Researcher: The target is a site-specific integrase from Clostridium: MNDKWNFEMDEKTLNIYRNLSNQIDKVFIHTRQGSIKTRHRYEDGMNHFAKFLAETFKKQNLNKIENKHLQSYVEQMQESGYSKSYITTNLSAIRYFIDVKGGDSKRLSTNKELGIEHRTKEDRIGCNKA

The starting minibinder is: GLEELFRRLHRRVRRIRDRELRADLRFHLRMKRKQLEDAEEMGNQEEFDGLLDEMLDGLEEMERETEDPRDRRLVRELIEVVKEFWAAQ

The predicted pose of the binder on its target:
């Protein structure tokens, strides 16, 4: 997986990131859903998001993320050239994290609202129109 | 409906031989079922369609990564079941 972001953080930002990473670890230690590969992918996505939050917003609590954080995250990933698949998988990890913590991921913006286009029914399964 | 769709999908997942693939598929399907049910309950058709597209993306990736021909064929069958469901909407 290509990580296109710089990871050199000052000491304060690194401490915030470590705190967020600890919050992530507690969730994934207590869940045994999926295989090891799937769990690692979701953890990787969550840690990628945590680096962004620490660097861009100095956010210290993953339970308090808002749609503005998601929108900024998606915009930065699109500008950095991450694939649609990578972006949507990371967003799925975030929604999963919120639901596991007892929140409601439905409060978060949809992929469409975040500016991510999906293929139409026509493109995926064919068009019945002449 | 969604209940019948996921019944058909899980019936095939049970036949997957590779234990890790089977676990990955079960997790993928559980997550997508919840998301699709939420979108259906809210009447958000565009989100519902986007979730089906995402579901197919994930299944196609798993198909490409599966080397065992029998398991790969089963994953292809999952893809076709989802496509049939979507076509009937």
């Amino acid at each position: 997986m290509n990580d296109k972001w710089n990871f050199e953080m000052d000491e304060k930002t690194l401490n915030i990131y470590r705190n967020l990473s600890n919050q992530i670890d507690k969730v994934f230690i207590h869940t045994r859903q999926g295989s090891i590969k799937t769990r690692h992918r979701y953890e990787d996505g969550m840690n990628h998001f945590a680096k962004f939050l620490a660097e861009t917003f100095k956010k210290q609590n993953l339970n308090k993320i808002e749609n503005k954080h998601l929108q900024s995250y998606v915009e930065q990933m699109q500008e950095s050239g991450y694939s649609k698949s990578y972006i949507t998988t990371n967003l799925s990890a975030i929604r999963y994290f919120i639901d596991v913590k007892g929140g409601d991921s439905k409060r978060l913006s949809t992929n469409k609202e975040l500016g991510i286009e999906h293929r139409t029914k026509e493109d995926r399964i064919g068009c019945n129109k002449a | 409906g969604l209940e019948e769709l996921f019944r058909r999908l899980h019936r095939r997942v049970r036949r997957i031989r590779d234990r890790e693939l089977r676990a990955d598929l079960r997790f993928h399907l559980r997550m997508k079922r919840k998301q699709l049910e939420d979108a259906e309950e809210m009447g958000n058709q565009e989100e519902f369609d986007g979730l089906l597209d995402e579901m197919l993306d994930g299944l196609e990736e798993m198909e490409r990564e599966t080397e065992d021909p029998r398991d790969r064929r089963l994953v292809r069958e999952l893809i076709e079941v989802v496509k049939e469901f979507w076509a009937a909407q």

Modeller: Every structure and binding outcome here is computed, not measured.

Researcher: Would ordering glutamate in place of Ala23, glutamine in place of Asp53 and arginine in place of Glu54 give me a better binder?

Modeller: No, a far worse one is predicted, with no reliable pose. In the binder's third helix, Asp53 forms salt bridges with target Lys84, Arg119 and Arg124, and Glu54 hydrogen-bonds to target Asn111. Losing acids beside this basic patch probably hurts, though the mutations aren't separated.

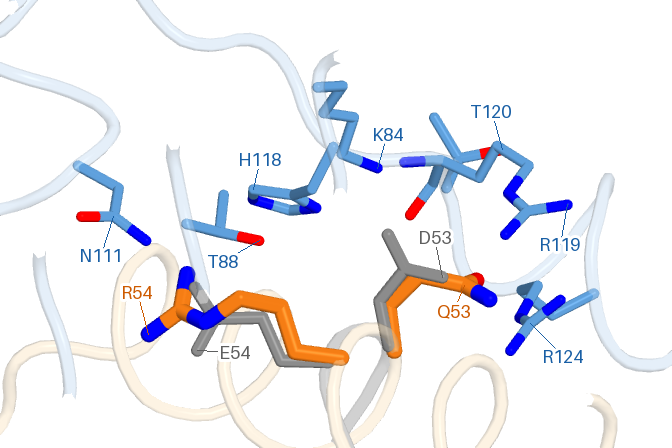
Binder Gln53 and Arg54 laid onto the starting pose near target Lys84, Asn111, Arg119 and Arg124, with old side chains gray, new ones orange and target residues blue. Only one of the repeated predictions is pictured each time, with dashes for its possible hydrogen bonds; the text follows the consensus of the predictions, so the two can differ.

Researcher: Say whether tyrosine in place of Lys34, with methionine in place of Glu54, raises binding.

Modeller: It doesn't; it lowers predicted binding. Tyrosine cannot reproduce Lys34's salt bridge from the binder's second helix to target Asp99, and methionine is a poor partner for target Asn111. Either could matter, but the variant's placement is uncertain.

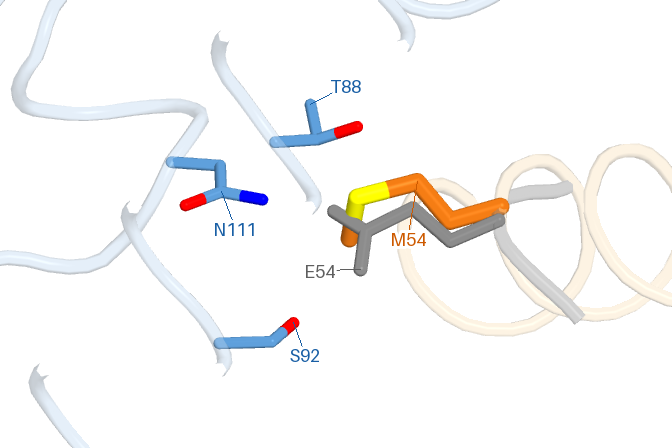
Methionine in place of binder Glu54, near target Thr88, Ser92 and Asn111.

Researcher: Weaker or stronger: the binder with valine in place of Phe27, threonine in place of Glu54 and lysine in place of Ala87?

Modeller: Weaker, by prediction. Binder Phe27 nestles against target Gln33, Gly34, Thr38, Tyr42 and Tyr96, a space valine would probably underfill. With no dependable pose, I can't separate that from the other mutations.

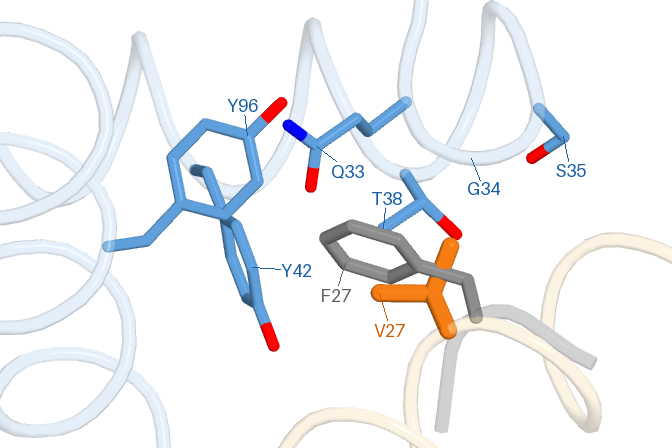
Valine in place of binder Phe27, near target Thr38, Tyr42 and Tyr96.

Researcher: Characterise the binding outcome of arginine in place of Glu41.

Modeller: Improved binding is predicted, so this becomes the parent sequence. Binder Glu41, in the second helix, has no lasting contact, and arginine only grazes target Lys106. Binder Glu46 also loses a backbone hydrogen bond to target His118. These contacts don't explain the gain.

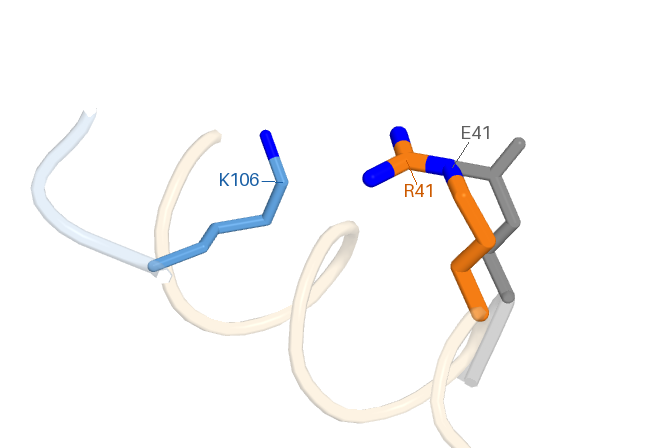
Arginine in place of binder Glu41, near target Lys106.

Researcher: True or false: with phenylalanine in place of Glu54 and aspartate in place of Trp86, the variant no longer binds as well as the parent sequence.

Modeller: True, it is predicted to bind far less well. Trp86, in the binder's fourth helix, covers target Thr120, Lys121, Arg124 and Ile125. Aspartate covers less and pairs with Arg124, which loses its salt bridges to binder Asp53 and Asp57. Binder Phe54 gains packing but gives up hydrogen bonds to target Asn111 and His118. Both mutations may contribute.

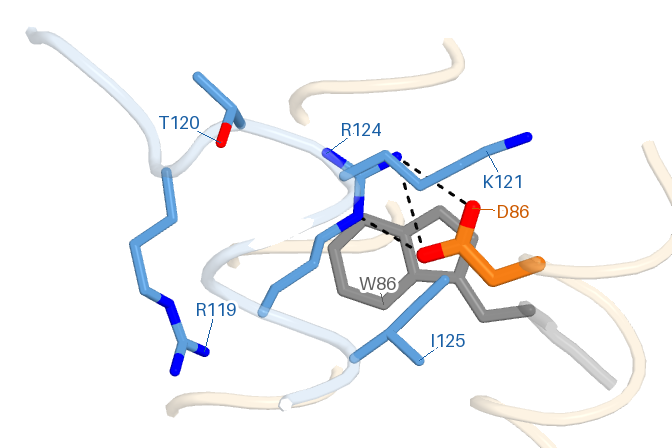
Aspartate in place of binder Trp86, near target Lys121, Arg124 and Ile125.

Researcher: Would aspartate in place of Glu54, isoleucine in place of Leu56 and phenylalanine in place of Trp86 give me a better binder?

Modeller: No, a worse one is expected. These conservative mutations keep most contacts, but the smaller ring misses target Thr120, and binder Asp53 and Asp57 lose their salt bridges to target Arg119. Small changes in shape may add up.

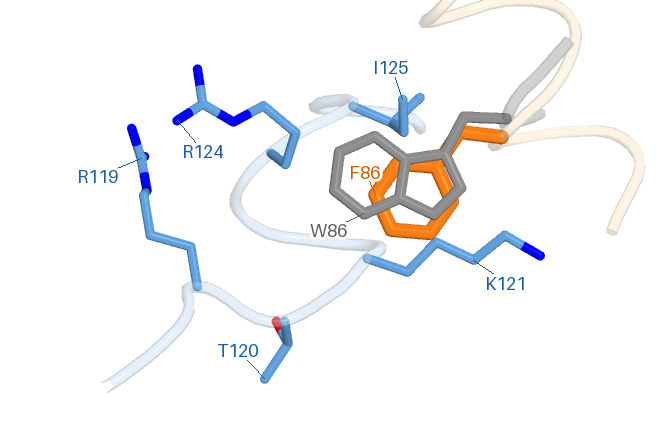
Phenylalanine in place of binder Trp86, near target Thr120, Lys121, Arg124 and Ile125.

Researcher: Say whether valine in place of both Ile16 and Gly50, with glutamate in place of Asp57, raises binding.

Modeller: It does, by a large predicted margin, and all three enter the parent sequence. Binder Gly50 hardly reaches target His118, whereas valine rests against it and target Lys112. Filling that space may help, though nothing isolates it. Binder position 57 actually loses its salt bridges to target Arg119 and Arg124, and position 16, in a loop, stays off the interface.

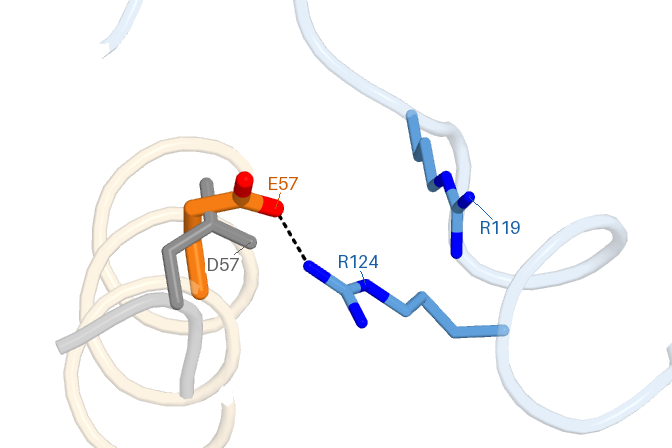
Glutamate in place of binder Asp57, near target Arg119 and Arg124.

Researcher: Weaker or stronger: the binder with arginine in place of Glu60?

Modeller: Much weaker, as modelled. Glu60, in the binder's third helix, forms a salt bridge with target Arg124. Arginine puts a positive charge there instead, probably turning attraction into repulsion.

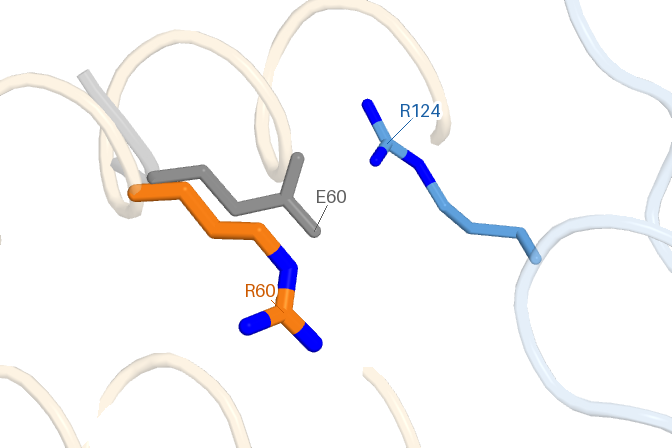
Arginine in place of binder Glu60, near target Arg124.

Researcher: Characterise the outcome of aspartate in place of Glu20, glutamate in place of Asp38 and glutamine in place of Glu54.

Modeller: Severely impaired binding is predicted. Binder positions 20 and 38 still touch target Ser35 and Lys106, respectively. Binder Gln54, however, loses the hydrogen bonds to target Asn111 and His118, making it the likeliest cause. Binder Trp86 also slips off target Ile125.

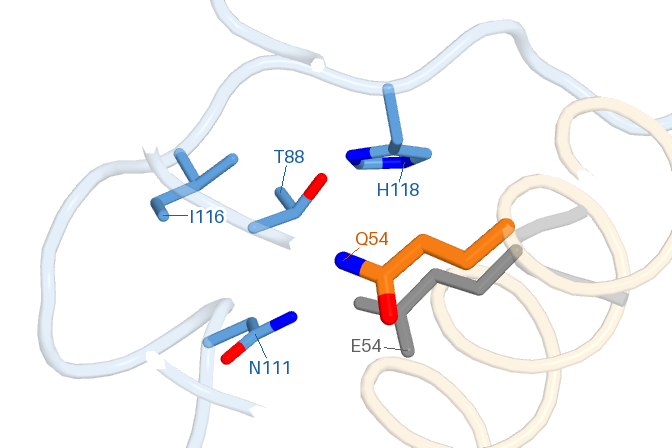
Glutamine in place of binder Glu54, near target Thr88, Asn111 and His118.

Researcher: True or false: with glutamate in place of Lys34, binding falls below that of the parent sequence.

Modeller: False; predicted binding is about the same, and Lys34 stays. In this parent sequence it only brushes target Asp99 and Lys106, and glutamate makes no lasting contact, so there seems little to lose.

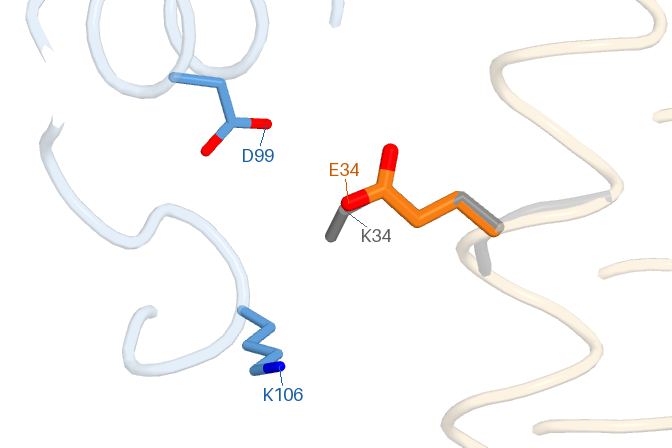
Glutamate in place of binder Lys34, near target Asp99 and Lys106.

Researcher: Would ordering glutamine in place of Glu46 give me a better binder?

Modeller: No, an equivalent one is predicted, so Glu46 stays. This third-helix residue lies against target Lys112 and pairs with its charge. Glutamine keeps only the packing, suggesting that the salt bridge is dispensable.

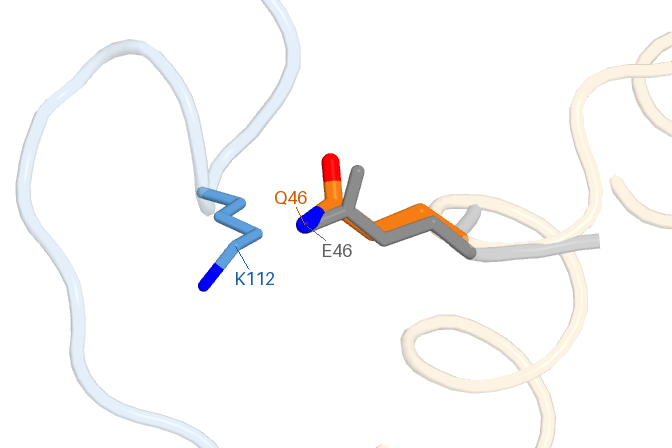
Glutamine in place of binder Glu46, near target Lys112.

Researcher: Say whether valine in place of Gln35, glutamine in place of Glu47 and phenylalanine in place of Asp53 raise binding.

Modeller: They don't; predicted binding drops sharply, and no trustworthy pose emerges. Binder Asp53 hydrogen-bonds to the backbone of target Arg119 and pairs with target Arg124, which a phenyl ring cannot do. That seems costlier than disturbing binder Gln35, near target Arg95, or binder Glu47, against target Thr110, but it isn't isolated.

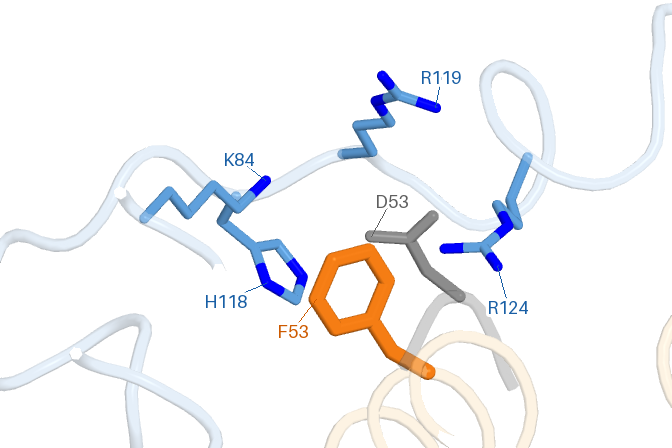
Phenylalanine in place of binder Asp53, near target His118, Arg119 and Arg124.

Researcher: Weaker or stronger: the binder with glutamine in place of both Leu56 and Lys83?

Modeller: Far weaker, in the prediction. Binder Leu56 lies against target Arg124, and binder Lys83 against target Ile125. The glutamines keep those contacts, and Gln83 adds a hydrogen bond to the target's backbone, so the contacts don't account for the loss. Perhaps leucine's hydrophobic bulk supports the site or the binder's fold.

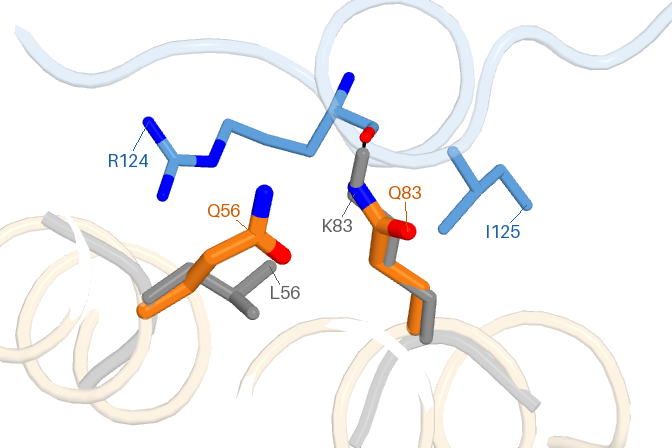
Glutamine in place of binder Leu56 and Lys83, near target Arg124 and Ile125.

Researcher: Characterise the binding outcome of phenylalanine in place of Glu46.

Modeller: Impaired binding is predicted. The ring still touches target Lys112, without the salt bridge. Glutamine loses that bridge harmlessly, so the likelier problem is a bulky, nonpolar group at a polar site.

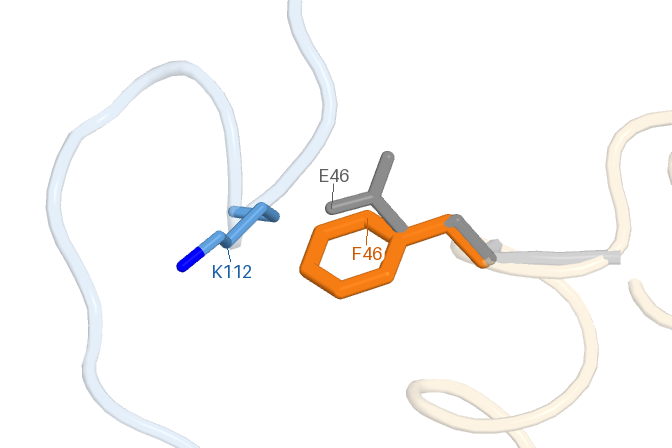
Phenylalanine in place of binder Glu46, near target Lys112.

Researcher: True or false: with serine in place of Val50 and proline in place of Glu61, the variant binds less well than the parent sequence.

Modeller: False; it is predicted to bind better, and both mutations are kept. Serine stays against target His118 but leaves target Lys112, while proline drops a faint contact with target Ser85. Elsewhere, binder Glu20 gains a hydrogen bond to target Ile36's backbone, and binder Met31 meets target Tyr42. Proline often bends helices, so the binder may settle differently, but neither mutation can be credited alone.

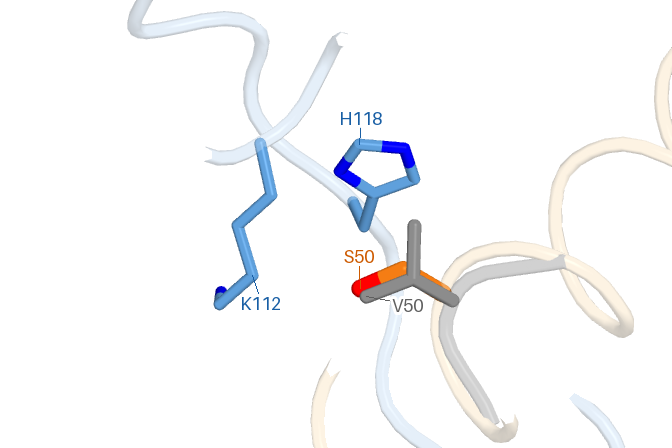
Serine in place of binder Val50, near target Lys112 and His118.

Researcher: Would phenylalanine in place of Asp38 and glutamine in place of Glu54 give me a better binder?

Modeller: No, a worse one is expected. Binder Gln54 keeps a hydrogen bond to target Asn111 but loses target His118. Binder Phe38 still touches target Lys106, without a complementary charge. Either lost acid could be responsible.

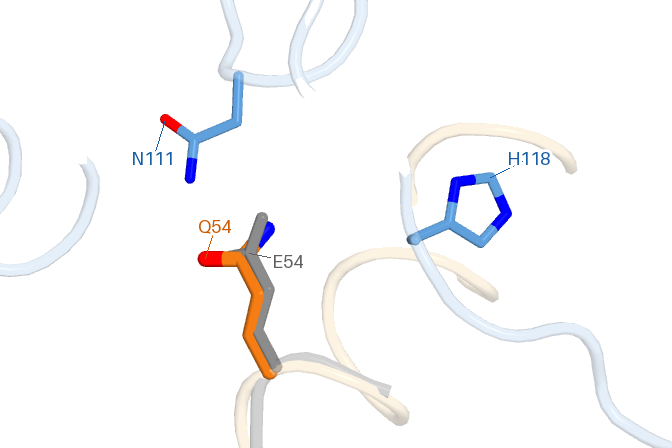
Glutamine in place of binder Glu54, near target Asn111 and His118.

Researcher: Say whether glutamate in place of Asp24, valine in place of Phe27 and aspartate in place of Glu60 raise binding.

Modeller: They don't; they greatly lower predicted binding, and the pose shifts. Binder Asp24 hydrogen-bonds to target Ser35 and Thr38, whereas the longer glutamate engages target His40 and Arg41. Binder Val27 retains only target Tyr42 and Tyr96. Since binder Asp60 still pairs with target Arg124, I suspect the second helix's altered fit.

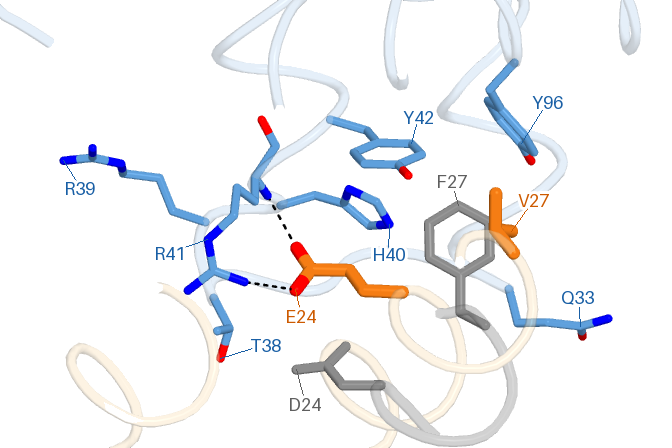
Glutamate and valine in place of binder Asp24 and Phe27, near target Thr38, Arg41, Tyr42 and Tyr96.

Researcher: Weaker or stronger: the binder with glutamate in place of Asp53?

Modeller: Weaker, as computed. Glutamate keeps the salt bridge to target Arg124, but the hydrogen bonds to it and to target Arg119's backbone disappear. Binder Trp86 also loses target Thr120. With charge unchanged, aspartate's shorter reach appears to matter.

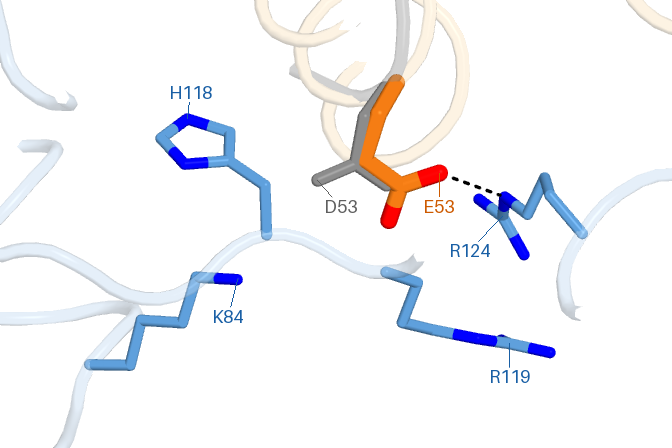
Glutamate in place of binder Asp53, near target His118, Arg119 and Arg124.

Researcher: Characterise the outcome of aspartate in place of both Glu20 and Glu57, with glutamate in place of Asp38.

Modeller: Essentially unchanged binding is predicted, so the parent sequence stands. Binder Asp20 loses the bond to target Ile36, binder Glu38 stays on target Lys106, and binder Asp57 pairs with target Arg124 as well as Lys84. Unless effects cancel, the mutations at 20 and 38 are tolerated, which further implicates Gln54 in their earlier variant.

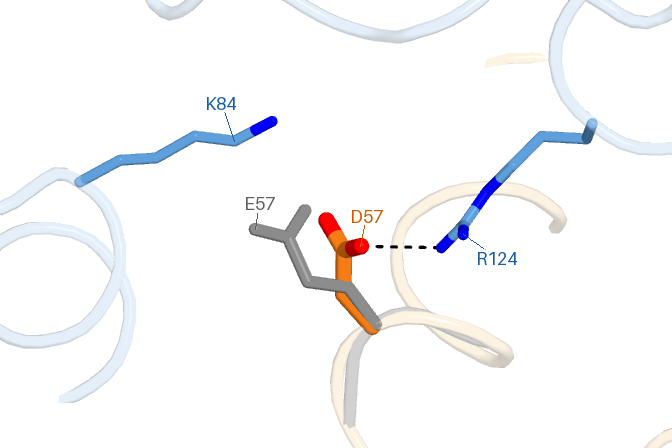
Aspartate in place of binder Glu57, near target Lys84 and Arg124.

Researcher: Which design comes out best?

Modeller: The one carrying Val16, Arg41, Ser50, Glu57 and Pro61, predicted to bind far better than the start, with a confidently modelled interface: GLEELFRRLHRRVRRVRDRELRADLRFHLRMKRKQLEDAERMGNQEEFDSLLDEMLEGLEPMERETEDPRDRRLVRELIEVVKEFWAAQ

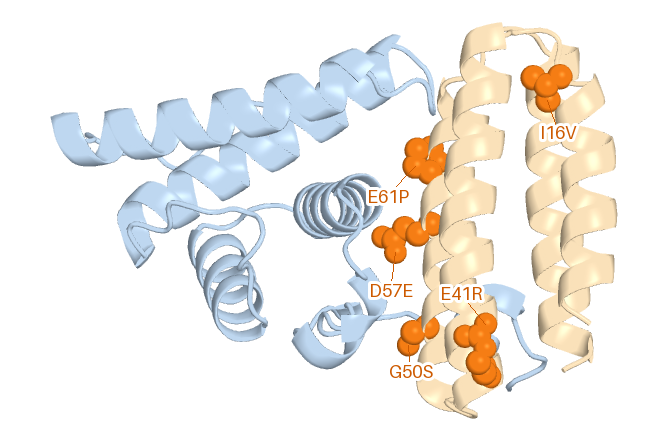
The final complex, with the target pale blue, the binder pale orange and side chains that differ from the start as orange spheres.

Researcher: What does this target want from a binder?

Modeller: The predictions favor precisely placed acids on the binder's third helix. Single mutations support a short aspartate at 53, reaching target Arg119 and Arg124, and an acid at 60, facing Arg124. Glutamate also seems preferred at 54, bonding to target Asn111 and His118: every variant replacing it fares worse, though all carry other mutations.

Combined mutations likewise suggest keeping the binder's large aromatics, Phe27 against target Tyr42 and Tyr96, and Trp86 across target Thr120, Lys121, Arg124 and Ile125. They also favor binder Asp24 for hydrogen bonds to target Ser35 and Thr38, and binder Leu56 and Lys83 for packing beside target Arg124 and Ile125. Serine or valine at binder position 50, against target His118, accompanies predicted gains, and binder Arg41 helps for no evident reason.

Binder position 34 tolerates charge reversal, and 46 accepts glutamine but suffers with phenylalanine. The predictions disfavor positive charge facing target Arg124, smaller residues at the aromatic positions, and lengthening binder Asp53 even with its charge preserved.